# Antibody side chains at a cupin protein interface

The target is a Cupin domain-containing protein from Pseudonocardiaceae.

Target sequence: MSNSDSAAGTGPAVWSAVPGEMEWTAYEDPHLPSGENAAQVKILAANVFLARFPPGFSAPAHAHPHDTVYHVTKGRIRFGDEGWFAAGSVRGVSAGHEYGPEEADADVGAEFLLVSSGPIDILWAE

Starting antibody Fv, numbered sequentially along each chain: VH: QVQLVQSGAEVKKPGSSVKVSCKASGYTLTDRFLHWVRQAPGQGLEWMGIINPKKGETYYNQRFKGRVTITADESTSTAYMELSSLRSEDTAVYYCAREAPPLKNLDYWGQGTLVTVSS VL: DIVMTQTPLSLSVTPGQPASISCRSSQSLKDSQGLNDLHWYLQKPGQSPQLLIYKGFFQYSGVPDRFSGSGSGTDFTLKISRVEAEDVGVYYCMQSLEYPWTFGQGTKLEIK

Structure prediction before any mutation:
Amino acid sequence: MSNSDSAAGTGPAVWSAVPGEMEWTAYEDPHLPSGENAAQVKILAANVFLARFPPGFSAPAHAHPHDTVYHVTKGRIRFGDEGWFAAGSVRGVSAGHEYGPEEADADVGAEFLLVSSGPIDILWAE
Amino acid sequence: QVQLVQSGAEVKKPGSSVKVSCKASGYTLTDRFLHWVRQAPGQGLEWMGIINPKKGETYYNQRFKGRVTITADESTSTAYMELSSLRSEDTAVYYCAREAPPLKNLDYWGQGTLVTVSS
Amino acid sequence: DIVMTQTPLSLSVTPGQPASISCRSSQSLKDSQGLNDLHWYLQKPGQSPQLLIYKGFFQYSGVPDRFSGSGSGTDFTLKISRVEAEDVGVYYCMQSLEYPWTFGQGTKLEIK
């Protein structure tokens, strides 16, 4: 019998992924660019995404419904007035805290791991 | 607290049109793709189409041969589905449902609107 | 159109016993990253459908742990480890790999 207090993803008790063996898929959202300018994701669990922003990508200000940690793995990201976070940086944000715009490096874009205390979702500020 | 509240039941004659409304609350209508799905009495679910309510772009199930029109009005937080040239087999409960990006599932559904087509 | 076939179409289960529902698609539902665009819904009597499982095995928020999904490609299973009276209704699988999105015929679960 599964333990009901498992990670927010509620998938199997033990899981793993090899991102290098996965293909990227477009993150389609009414507030975001589509097609070749889309953000891309690899969904590892309900609460764990690997994401890639193309060069110059920008997302409007938003919050997440759960505590969320960014670990930048390539390029860099800027979160509004917080400045740039380069590869290797770890940045956390509390549930419901609005930030942004969220912007990727103009030349190289960014890749980052998102880990959340519950299922990842976006609450657009407008 | 996310809710999709639909207009009330309707009785229609064959050949007429029906327009069902779907009012969003607890989120901004233009933040999510919205779908329409119907269910004939005692039958399964049938997907009708999708709208990007921010851009107005739509895609329809070709089974309806252009009889379906989906629209959205940001100022009233309300989406609409209009089905024209009604037939008795269009008798169904019509649902609006919100998509969860990037997951492409339907996480919140309206309460349904019964449309009865009878002569 | 992708055809979704559910078995059984009807299922009668003693409370506390497990239940298993199968869904087969006419083509693979794997997306470009290898995840399946397959979702499970429950429609309780007189209610709208509600999401249970998405992407083949992820449990939607608030769904009891006794519900689980498995399978890949063309063959998927929804399991209820111990059926309760509140689980009565019609279960649907849905594919969202390509338009039109399509549902299985439904599996009616009853308590005997």
């Amino acid at each position: 019998m599964s333990n009901s207090d498992s990670a927010a993803g509620t998938g199997p008790a033990v899981w793993s992924a090899v991102p290098g063996e996965m293909e990227w898929t477009a993150y389609e959202d009414p507030h975001l660019p589509s097609g070749e300018n889309a953000a891309q994701v690899k969904i590892l669990a309900a609460n764990v995404f690997l994401a890639r922003f193309p060069p110059g990508f920008s997302a409007p200000a938003h919050a997440h419904p759960h505590d969320t940690v960014y670990h930048v793995t390539k390029g860099r990201i800027r979160f509004g007035d917080e400045g740039w976070f380069a590869a290797g940086s770890v940045r956390g944000v509390s549930a419901g805290h609005e930030y942004g715009p969220e912007e990727a490096d103009a030349d190289v874009g960014a890749e980052f791991l998102l880990v959340s205390s519950g299922p990842i979702d976006i609450l657009w500020a407008e | 607290q996310v809710q999709l509240v639909q207009s009330g039941a309707e009785v229609k004659k064959p050949g007429s049109s029906v327009k069902v409304s779907c009012k969003a609350s607890g989120y901004t209508l233009t933040d999510r793709f919205l779908h329409w799905v119907r269910q004939a009495p005692g039958q399964g679910l049938e997907w009708m189409g999708i709208i990007n309510p921010k851009k107005g772009e739509t895609y329809y199930n070709q089974r309806f041969k252009g009889r379906v029109t989906i629209t959205a009005d940001e100022s009233t937080s309300t989406a609409y589905m209009e089905l024209s040239s009604l037939r008795s087999e269009d008798t169904a409960v019509y649902y609006c449902a919100r998509e969860a990006p990037p997951l492409k599932n339907l996480d919140y559904w309206g309460q349904g609107t019964l449309v009865t087509v009878s002569s | 159109d992708i055809v979704m076939t559910q078995t059984p179409l009807s299922l009668s289960v003693t409370p506390g016993q497990p239940a298993s529902i199968s869904c087969r698609s006419s083509q693979s539902l794997k997306d470009s990253q290898g995840l399946n665009d397959l979702h499970w819904y429950l429609q309780k009597p007189g209610q709208s459908p509600q999401l249970l499982i998405y992407k083949g095995f992820f449990q939607y928020s608030g769904v009891p742990d006794r519900f689980s999904g498995s399978g890949s490609g063309t063959d998927f299973t929804l399991k209820i480890s111990r059926v309760e009276a509140e689980d009565v209704g019609v279960y649907y699988c849905m594919q969202s790999l390509e338009y039109p999105w399509t549902f299985g015929q439904g599996t009616k679960l009853e308590i005997k």

All structures and binding outcomes here are model predictions, so experiments might show something different.

## Light-chain CDR-L2 and the other outer loops

Problem: What's the verdict on histidine in place of light-chain Gln59, in CDR-L2?

Solution: Favourable: predicted binding improves. The starting design cannot be placed reliably on the target, whereas the mutant can, with light-chain His59 resting against target Thr10. The ring may help settle this pose. The mutant becomes the incumbent, the design on which further changes are made.

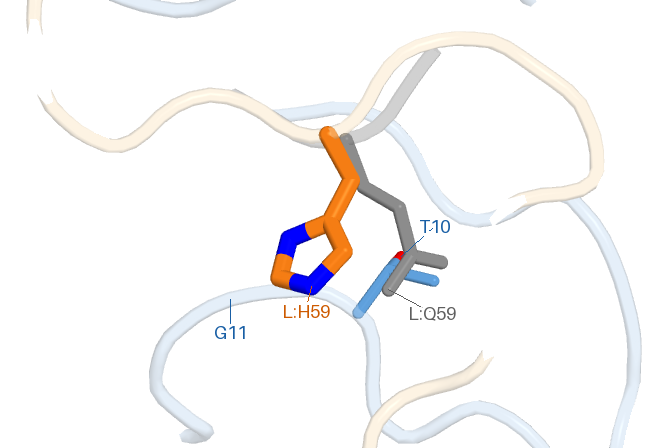
Histidine in place of light-chain Gln59, with the old side chain gray, the new one orange, and target Thr10 and Gly11 blue. These views use one predicted model apiece and draw its polar contacts as dashes; some don't hold up in repeat predictions, and the text doesn't count them.

Problem: Predict how isoleucine in place of heavy-chain Thr30, together with methionine in place of light-chain Phe58, affects complex formation.

Solution: Complex formation is predicted to be favoured, and both changes are kept. In CDR-H1, isoleucine only grazes target Pro30 and His31, as threonine does. In CDR-L2, phenylalanine's packing against target Ile43 and Ala45 gives way to a faint contact with Ile43. The pose shifts, and light-chain Gln33 leaves target Glu23. These contacts do not explain the gain, and neither change can be credited alone.

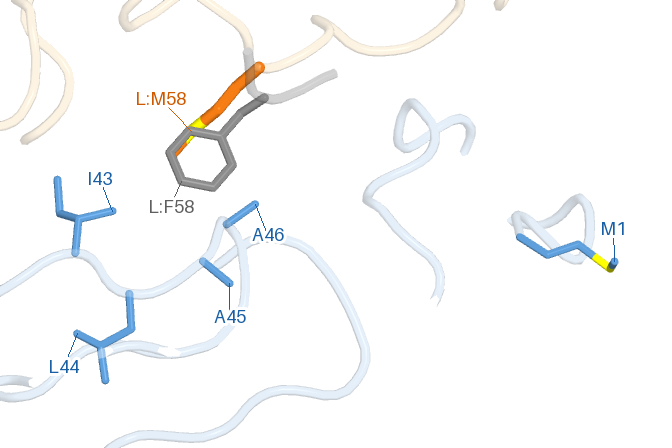
Methionine in place of light-chain Phe58, with target Ile43, Leu44, Ala45 and Ala46.

Problem: Does methionine in place of heavy-chain Lys54, plus glutamate in place of light-chain Gln33, improve binding, or is the pair a liability?

Solution: It's a severe predicted liability, leaving no dependable pose. In the incumbent, the CDR-H2 lysine lies against target Pro30 and His31. The CDR-L1 glutamine meets target Met22, Thr25 and Ile43 and hydrogen-bonds to the Ile43 backbone. Glutamate adds a charge and lacks the amide's hydrogen-bond donor, which could break that link, though either change may be responsible.

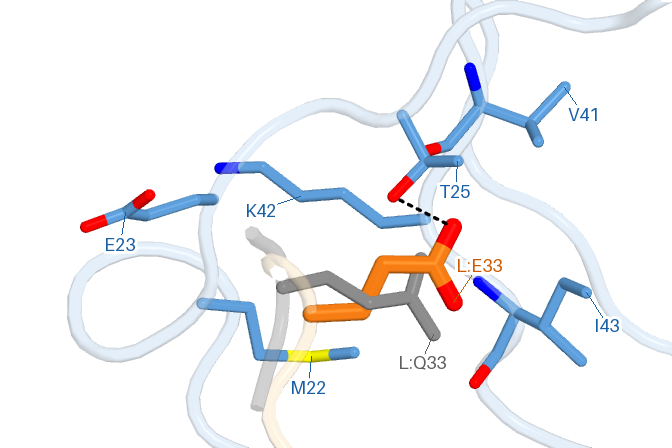
Glutamate in place of light-chain Gln33, with target Met22, Thr25, Lys42 and Ile43.

## Heavy-chain CDR-H1 and light-chain CDR-L2

Problem: Would a mutant with serine in place of heavy-chain Thr28 outcompete the incumbent for the target?

Solution: Plausibly not; they look evenly matched in the model, and the incumbent stays. This CDR-H1 threonine just brushes target Glu126, while serine makes no lasting contact. The lost methyl group seems to contribute little.

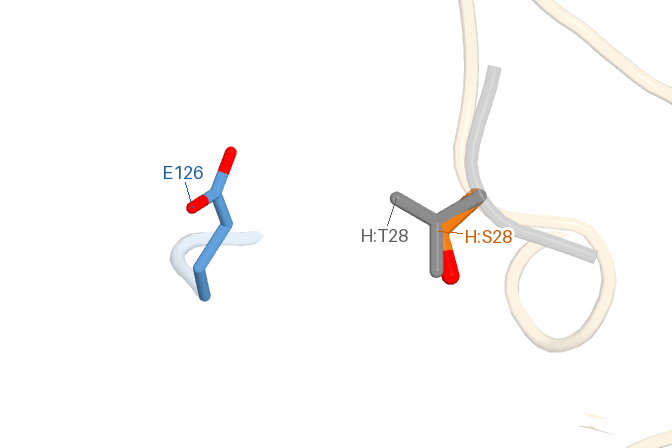
Serine in place of heavy-chain Thr28, with target Glu126.

Problem: Quick check on histidine in place of heavy-chain Arg32 with phenylalanine in place of light-chain Ser61: gain, loss, or wash?

Solution: A large predicted loss, with no reliable placement. The CDR-H1 arginine forms a salt bridge with target Asp121, whereas the CDR-L2 serine has no regular partner. Histidine is shorter and mostly uncharged, so a lost bridge is a likely cause, although the two changes are not separated.

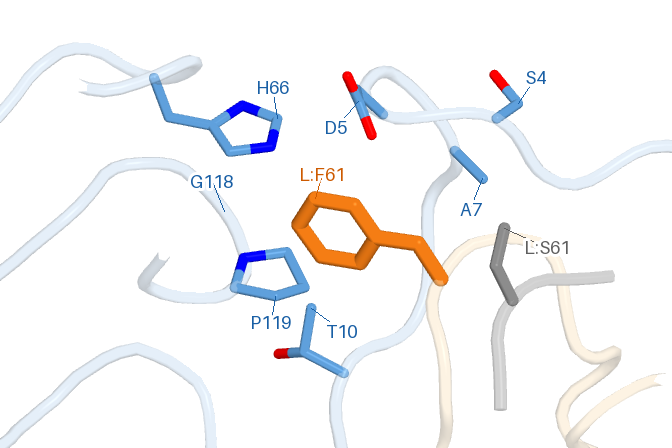
Phenylalanine in place of light-chain Ser61, with target Ser4, Asp5, His66 and Pro119.

Problem: What's the verdict on glutamine in place of heavy-chain Arg32 alone?

Solution: Unfavourable, with far weaker predicted binding and no settled pose. Glutamine is polar but cannot form a salt bridge with target Asp121. This mutant isolates the arginine's importance and suggests that its charge and reach help anchor the complex.

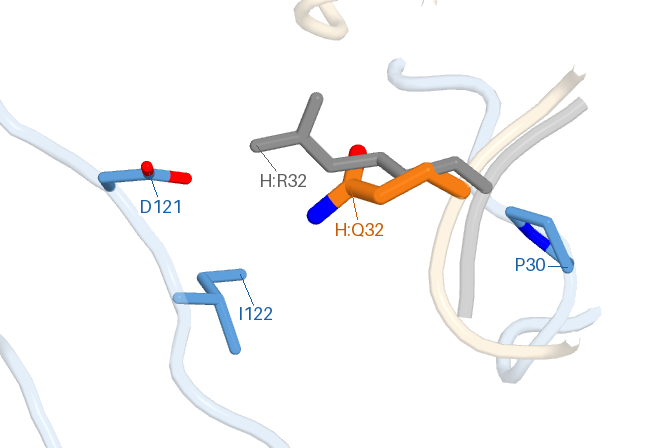
Glutamine in place of heavy-chain Arg32, with target Pro30, Asp121 and Ile122.

Problem: Predict the effect on complex formation of restoring glutamine in place of light-chain His59.

Solution: Complex formation is predicted to be about unaffected, and the histidine stays. In the incumbent's current pose it no longer holds a target contact. Glutamine skims target Ser4 and Gly9 as the pose moves. Whatever histidine supplies to the starting design appears dispensable by now.

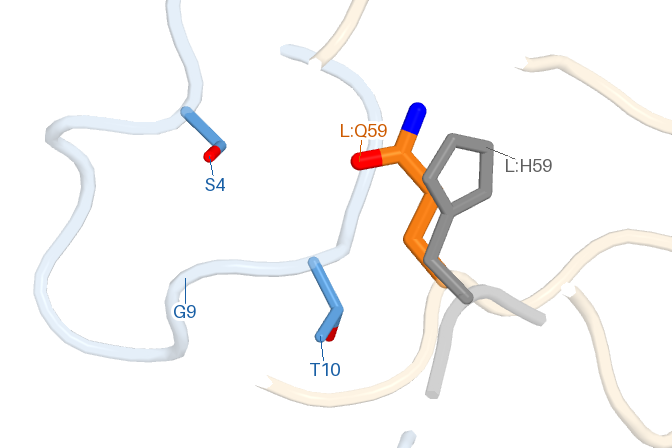
Glutamine in place of light-chain His59, with target Ser4, Gly9 and Thr10.

Problem: Does arginine in place of light-chain Ser61 improve binding, or is it a liability?

Solution: It's a predicted liability. Neither side chain engages the target consistently, but the antibody shifts and heavy-chain Pro102 loses its packing against target Val41. The cost of the larger, charged residue may therefore be indirect.

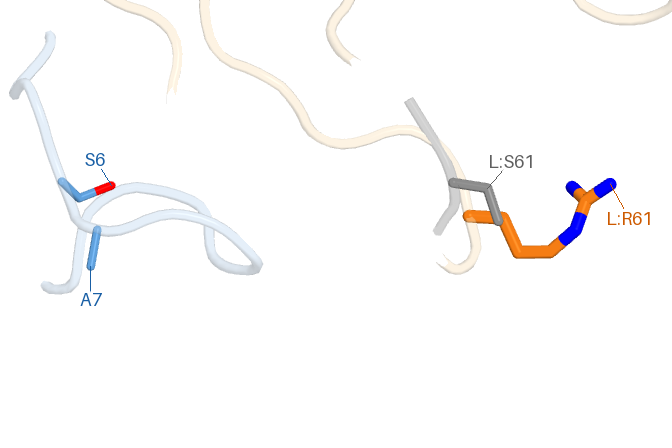
Arginine in place of light-chain Ser61, with target Ser6 and Ala7.

Problem: Would a mutant with phenylalanine in place of heavy-chain Asp31 outcompete the incumbent?

Solution: No, it is expected to lose. This CDR-H1 aspartate sits against target His31 and Trp124 and hydrogen-bonds to that histidine. Phenylalanine keeps the packing and reaches target Glu126 but forfeits the bond. Elsewhere, light-chain Met58 gains target Ala45, while heavy-chain Lys54 loses target His31. The added packing apparently fails to repay these losses.

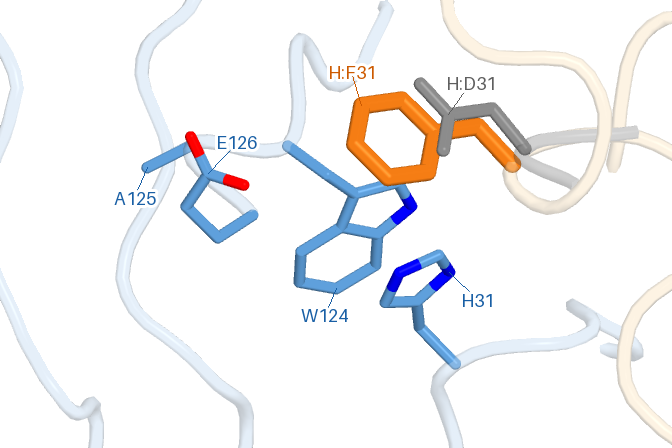
Phenylalanine in place of heavy-chain Asp31, with target His31, Trp124 and Glu126.

## Around the target's Glu23 to Leu32 stretch

Problem: Quick check on threonine in place of heavy-chain Lys55 with tyrosine in place of light-chain Ser61: gain, loss, or wash?

Solution: A large computed loss, with no convincing pose. The CDR-H2 lysine only skims target Pro30 and Leu32, and the serine has no persistent contact, so the contacts explain little. Every mutant with a bulkier light-chain residue 61 fares worse, but only arginine is tested alone.

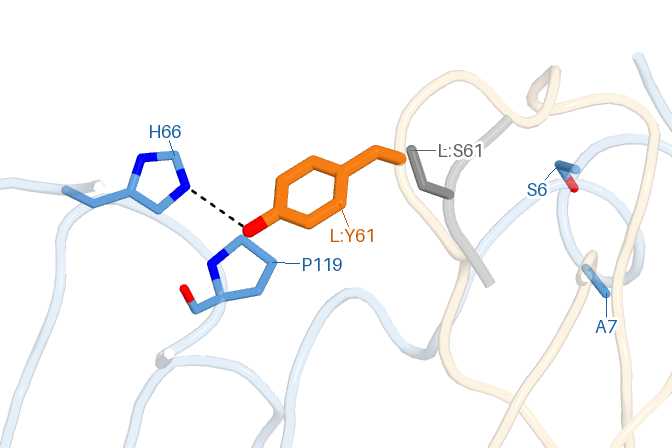
Tyrosine in place of light-chain Ser61, with target Ser6, Ala7, His66 and Pro119.

Problem: What's the verdict on histidine in place of light-chain Ser32, in CDR-L1?

Solution: Unfavourable, with weaker modelled binding. Serine makes a backbone-to-backbone hydrogen bond with target Glu23 and also bonds to the backbone of target Trp24. Histidine loses these bonds and scarcely reaches either residue. Its ring is probably too large to let the backbones approach closely.

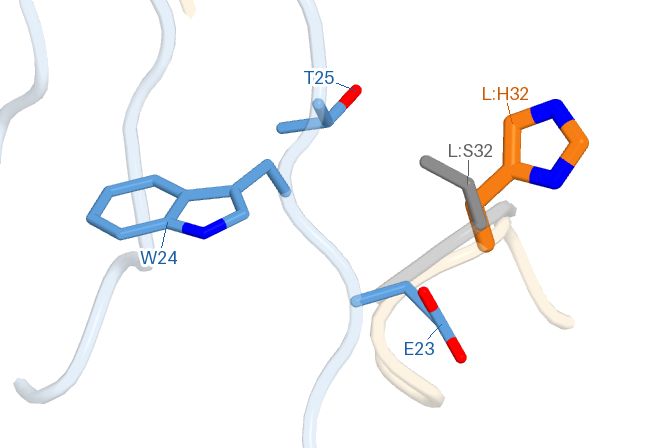
Histidine in place of light-chain Ser32, with target Glu23, Trp24 and Thr25.

Problem: Predict how isoleucine in place of heavy-chain Phe33, with leucine in place of heavy-chain Pro101, affects complex formation.

Solution: Complex formation is predicted to be strongly disfavoured, and the pose becomes uncertain. In the incumbent, the CDR-H1 phenylalanine lies along target Glu28, Asp29 and Pro30, while the CDR-H3 proline rests on target Tyr27. The branched replacements offer neither a flat face nor proline's backbone restraint, and either loss could matter.

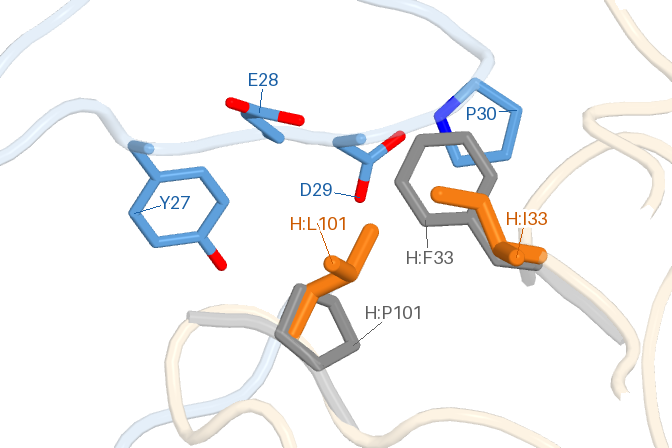
Leucine in place of heavy-chain Pro101 and isoleucine in place of heavy-chain Phe33, overlaid on the incumbent's pose with target Tyr27 to Pro30.

Problem: Does glutamine in place of heavy-chain Arg32, plus phenylalanine in place of light-chain Leu35, improve binding, or is the pair a liability?

Solution: It's a major liability in the model, which finds no trustworthy pose. The arginine's salt bridge to target Asp121 is gone, as is the CDR-L1 leucine that sits against target Ile43. Glutamine is already very damaging alone, so phenylalanine provides no rescue, but its own effect is unknown.

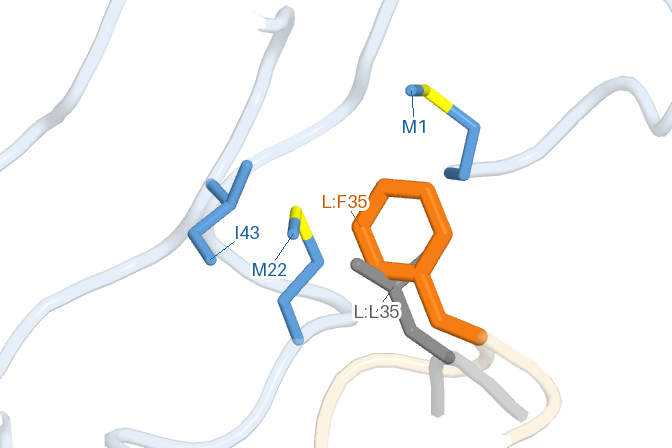
Phenylalanine in place of light-chain Leu35, with target Met1, Met22 and Ile43.

Problem: Would a mutant with tyrosine in place of heavy-chain Phe33 outcompete the incumbent?

Solution: No, it is predicted to lose. Both rings cover target Glu28, Asp29 and Pro30, so the contacts leave the difference unexplained. One possibility is that the added hydroxyl sheds water without finding a hydrogen-bond partner.

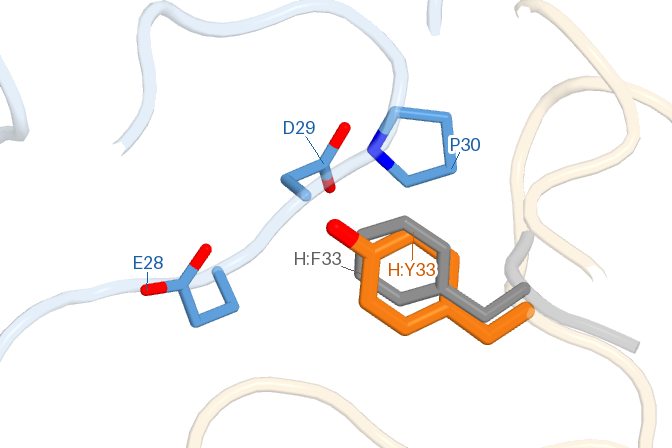
Tyrosine in place of heavy-chain Phe33, with target Glu28, Asp29 and Pro30.

## Heavy-chain CDR-H3

Problem: Quick check on phenylalanine in place of heavy-chain Leu103: gain, loss, or wash?

Solution: A predicted gain, making this mutant the incumbent. Leucine hardly reaches target Ile43, whereas phenylalanine settles against target Ile43, Ala46 and Phe49. The larger ring seems to fill this hydrophobic patch well enough to outweigh heavy-chain Pro102 parting from target Val41 and light-chain Gln33 from target Met22.

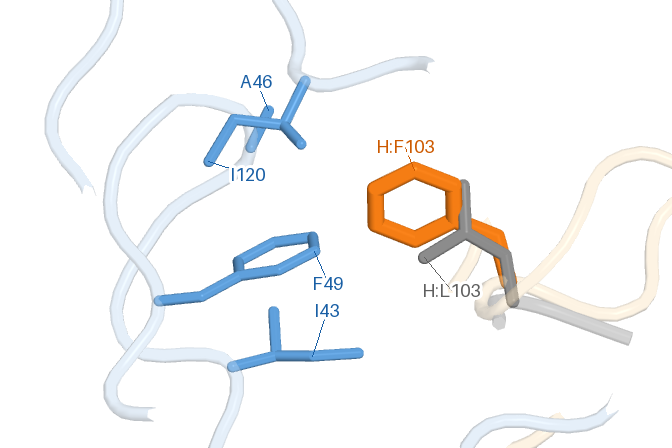
Phenylalanine in place of heavy-chain Leu103, with target Ile43, Ala46, Phe49 and Ile120.

Problem: What's the verdict on valine in place of heavy-chain Leu29 together with arginine in place of heavy-chain Ala100?

Solution: Favourable: computed binding improves, and both changes are kept. Neither leucine nor valine at this CDR-H1 position keeps contact with the target, nor does the alanine. Arginine lies against target Asp121, forms a salt bridge with it and hydrogen-bonds to the backbone of target Ile120. Heavy-chain Pro102 also regains target Val41. The new bonds offer a plausible explanation, but no mutant separates the two changes.

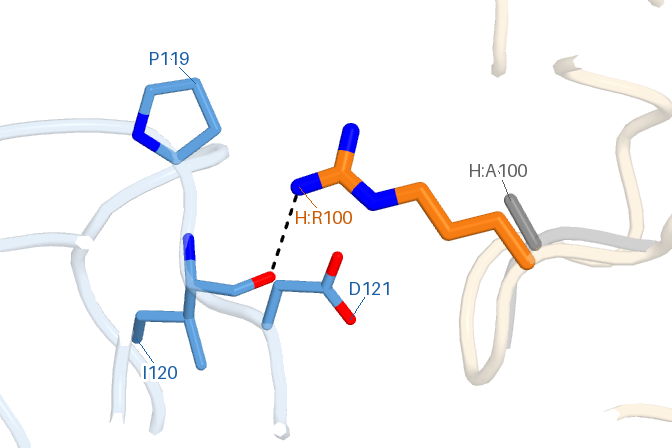
Arginine in place of heavy-chain Ala100, with target Pro119, Ile120 and Asp121.

## The whole interface

This last mutant is the best overall, with a confidently modelled interface and far better predicted binding than the starting design. It carries heavy-chain Val29, Ile30, Arg100 and Phe103, along with light-chain Met58 and His59.

Final sequence: VH: QVQLVQSGAEVKKPGSSVKVSCKASGYTVIDRFLHWVRQAPGQGLEWMGIINPKKGETYYNQRFKGRVTITADESTSTAYMELSSLRSEDTAVYYCARERPPFKNLDYWGQGTLVTVSS VL: DIVMTQTPLSLSVTPGQPASISCRSSQSLKDSQGLNDLHWYLQKPGQSPQLLIYKGFMHYSGVPDRFSGSGSGTDFTLKISRVEAEDVGVYYCMQSLEYPWTFGQGTKLEIK

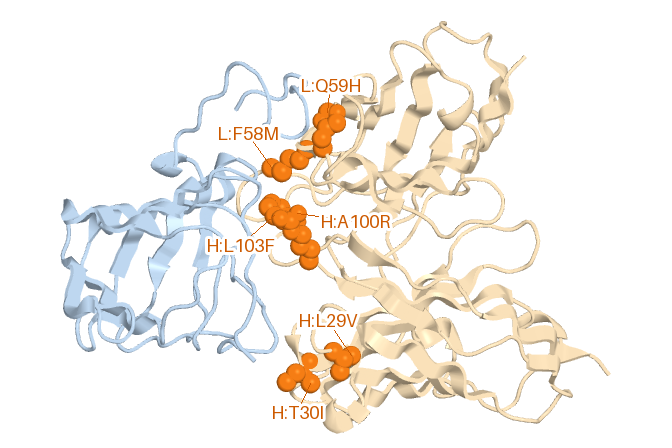
The final complex, with the target pale blue, the antibody pale orange and side chains that differ from the start as orange spheres.

The predictions favour positive charge with a long reach beside target Asp121. Heavy-chain Arg32 has the clearest support, and heavy-chain Arg100 engages the same acid. They also favour an aromatic ring at heavy-chain position 103 for the hydrophobic patch of target Ile43, Ala46 and Phe49, accompanied by heavy-chain Pro102 and light-chain Leu35 and Met58.

Along target Tyr27 to His31, the preferred design uses the nonpolar rings of heavy-chain Pro101 and Phe33, a hydrogen bond from heavy-chain Asp31, and packing from heavy-chain Asn52 and Lys54. Exposed target backbone is met by small, polar light-chain Ser32 and neutral light-chain Gln33.

The predictions argue against removing the charge at heavy-chain position 32, adding a hydroxyl to heavy-chain Phe33, or trading the hydrogen bonds of heavy-chain Asp31 or light-chain Ser32 for bulky rings. Light-chain position 61 is probably best kept small, even though it has no lasting contact with the target.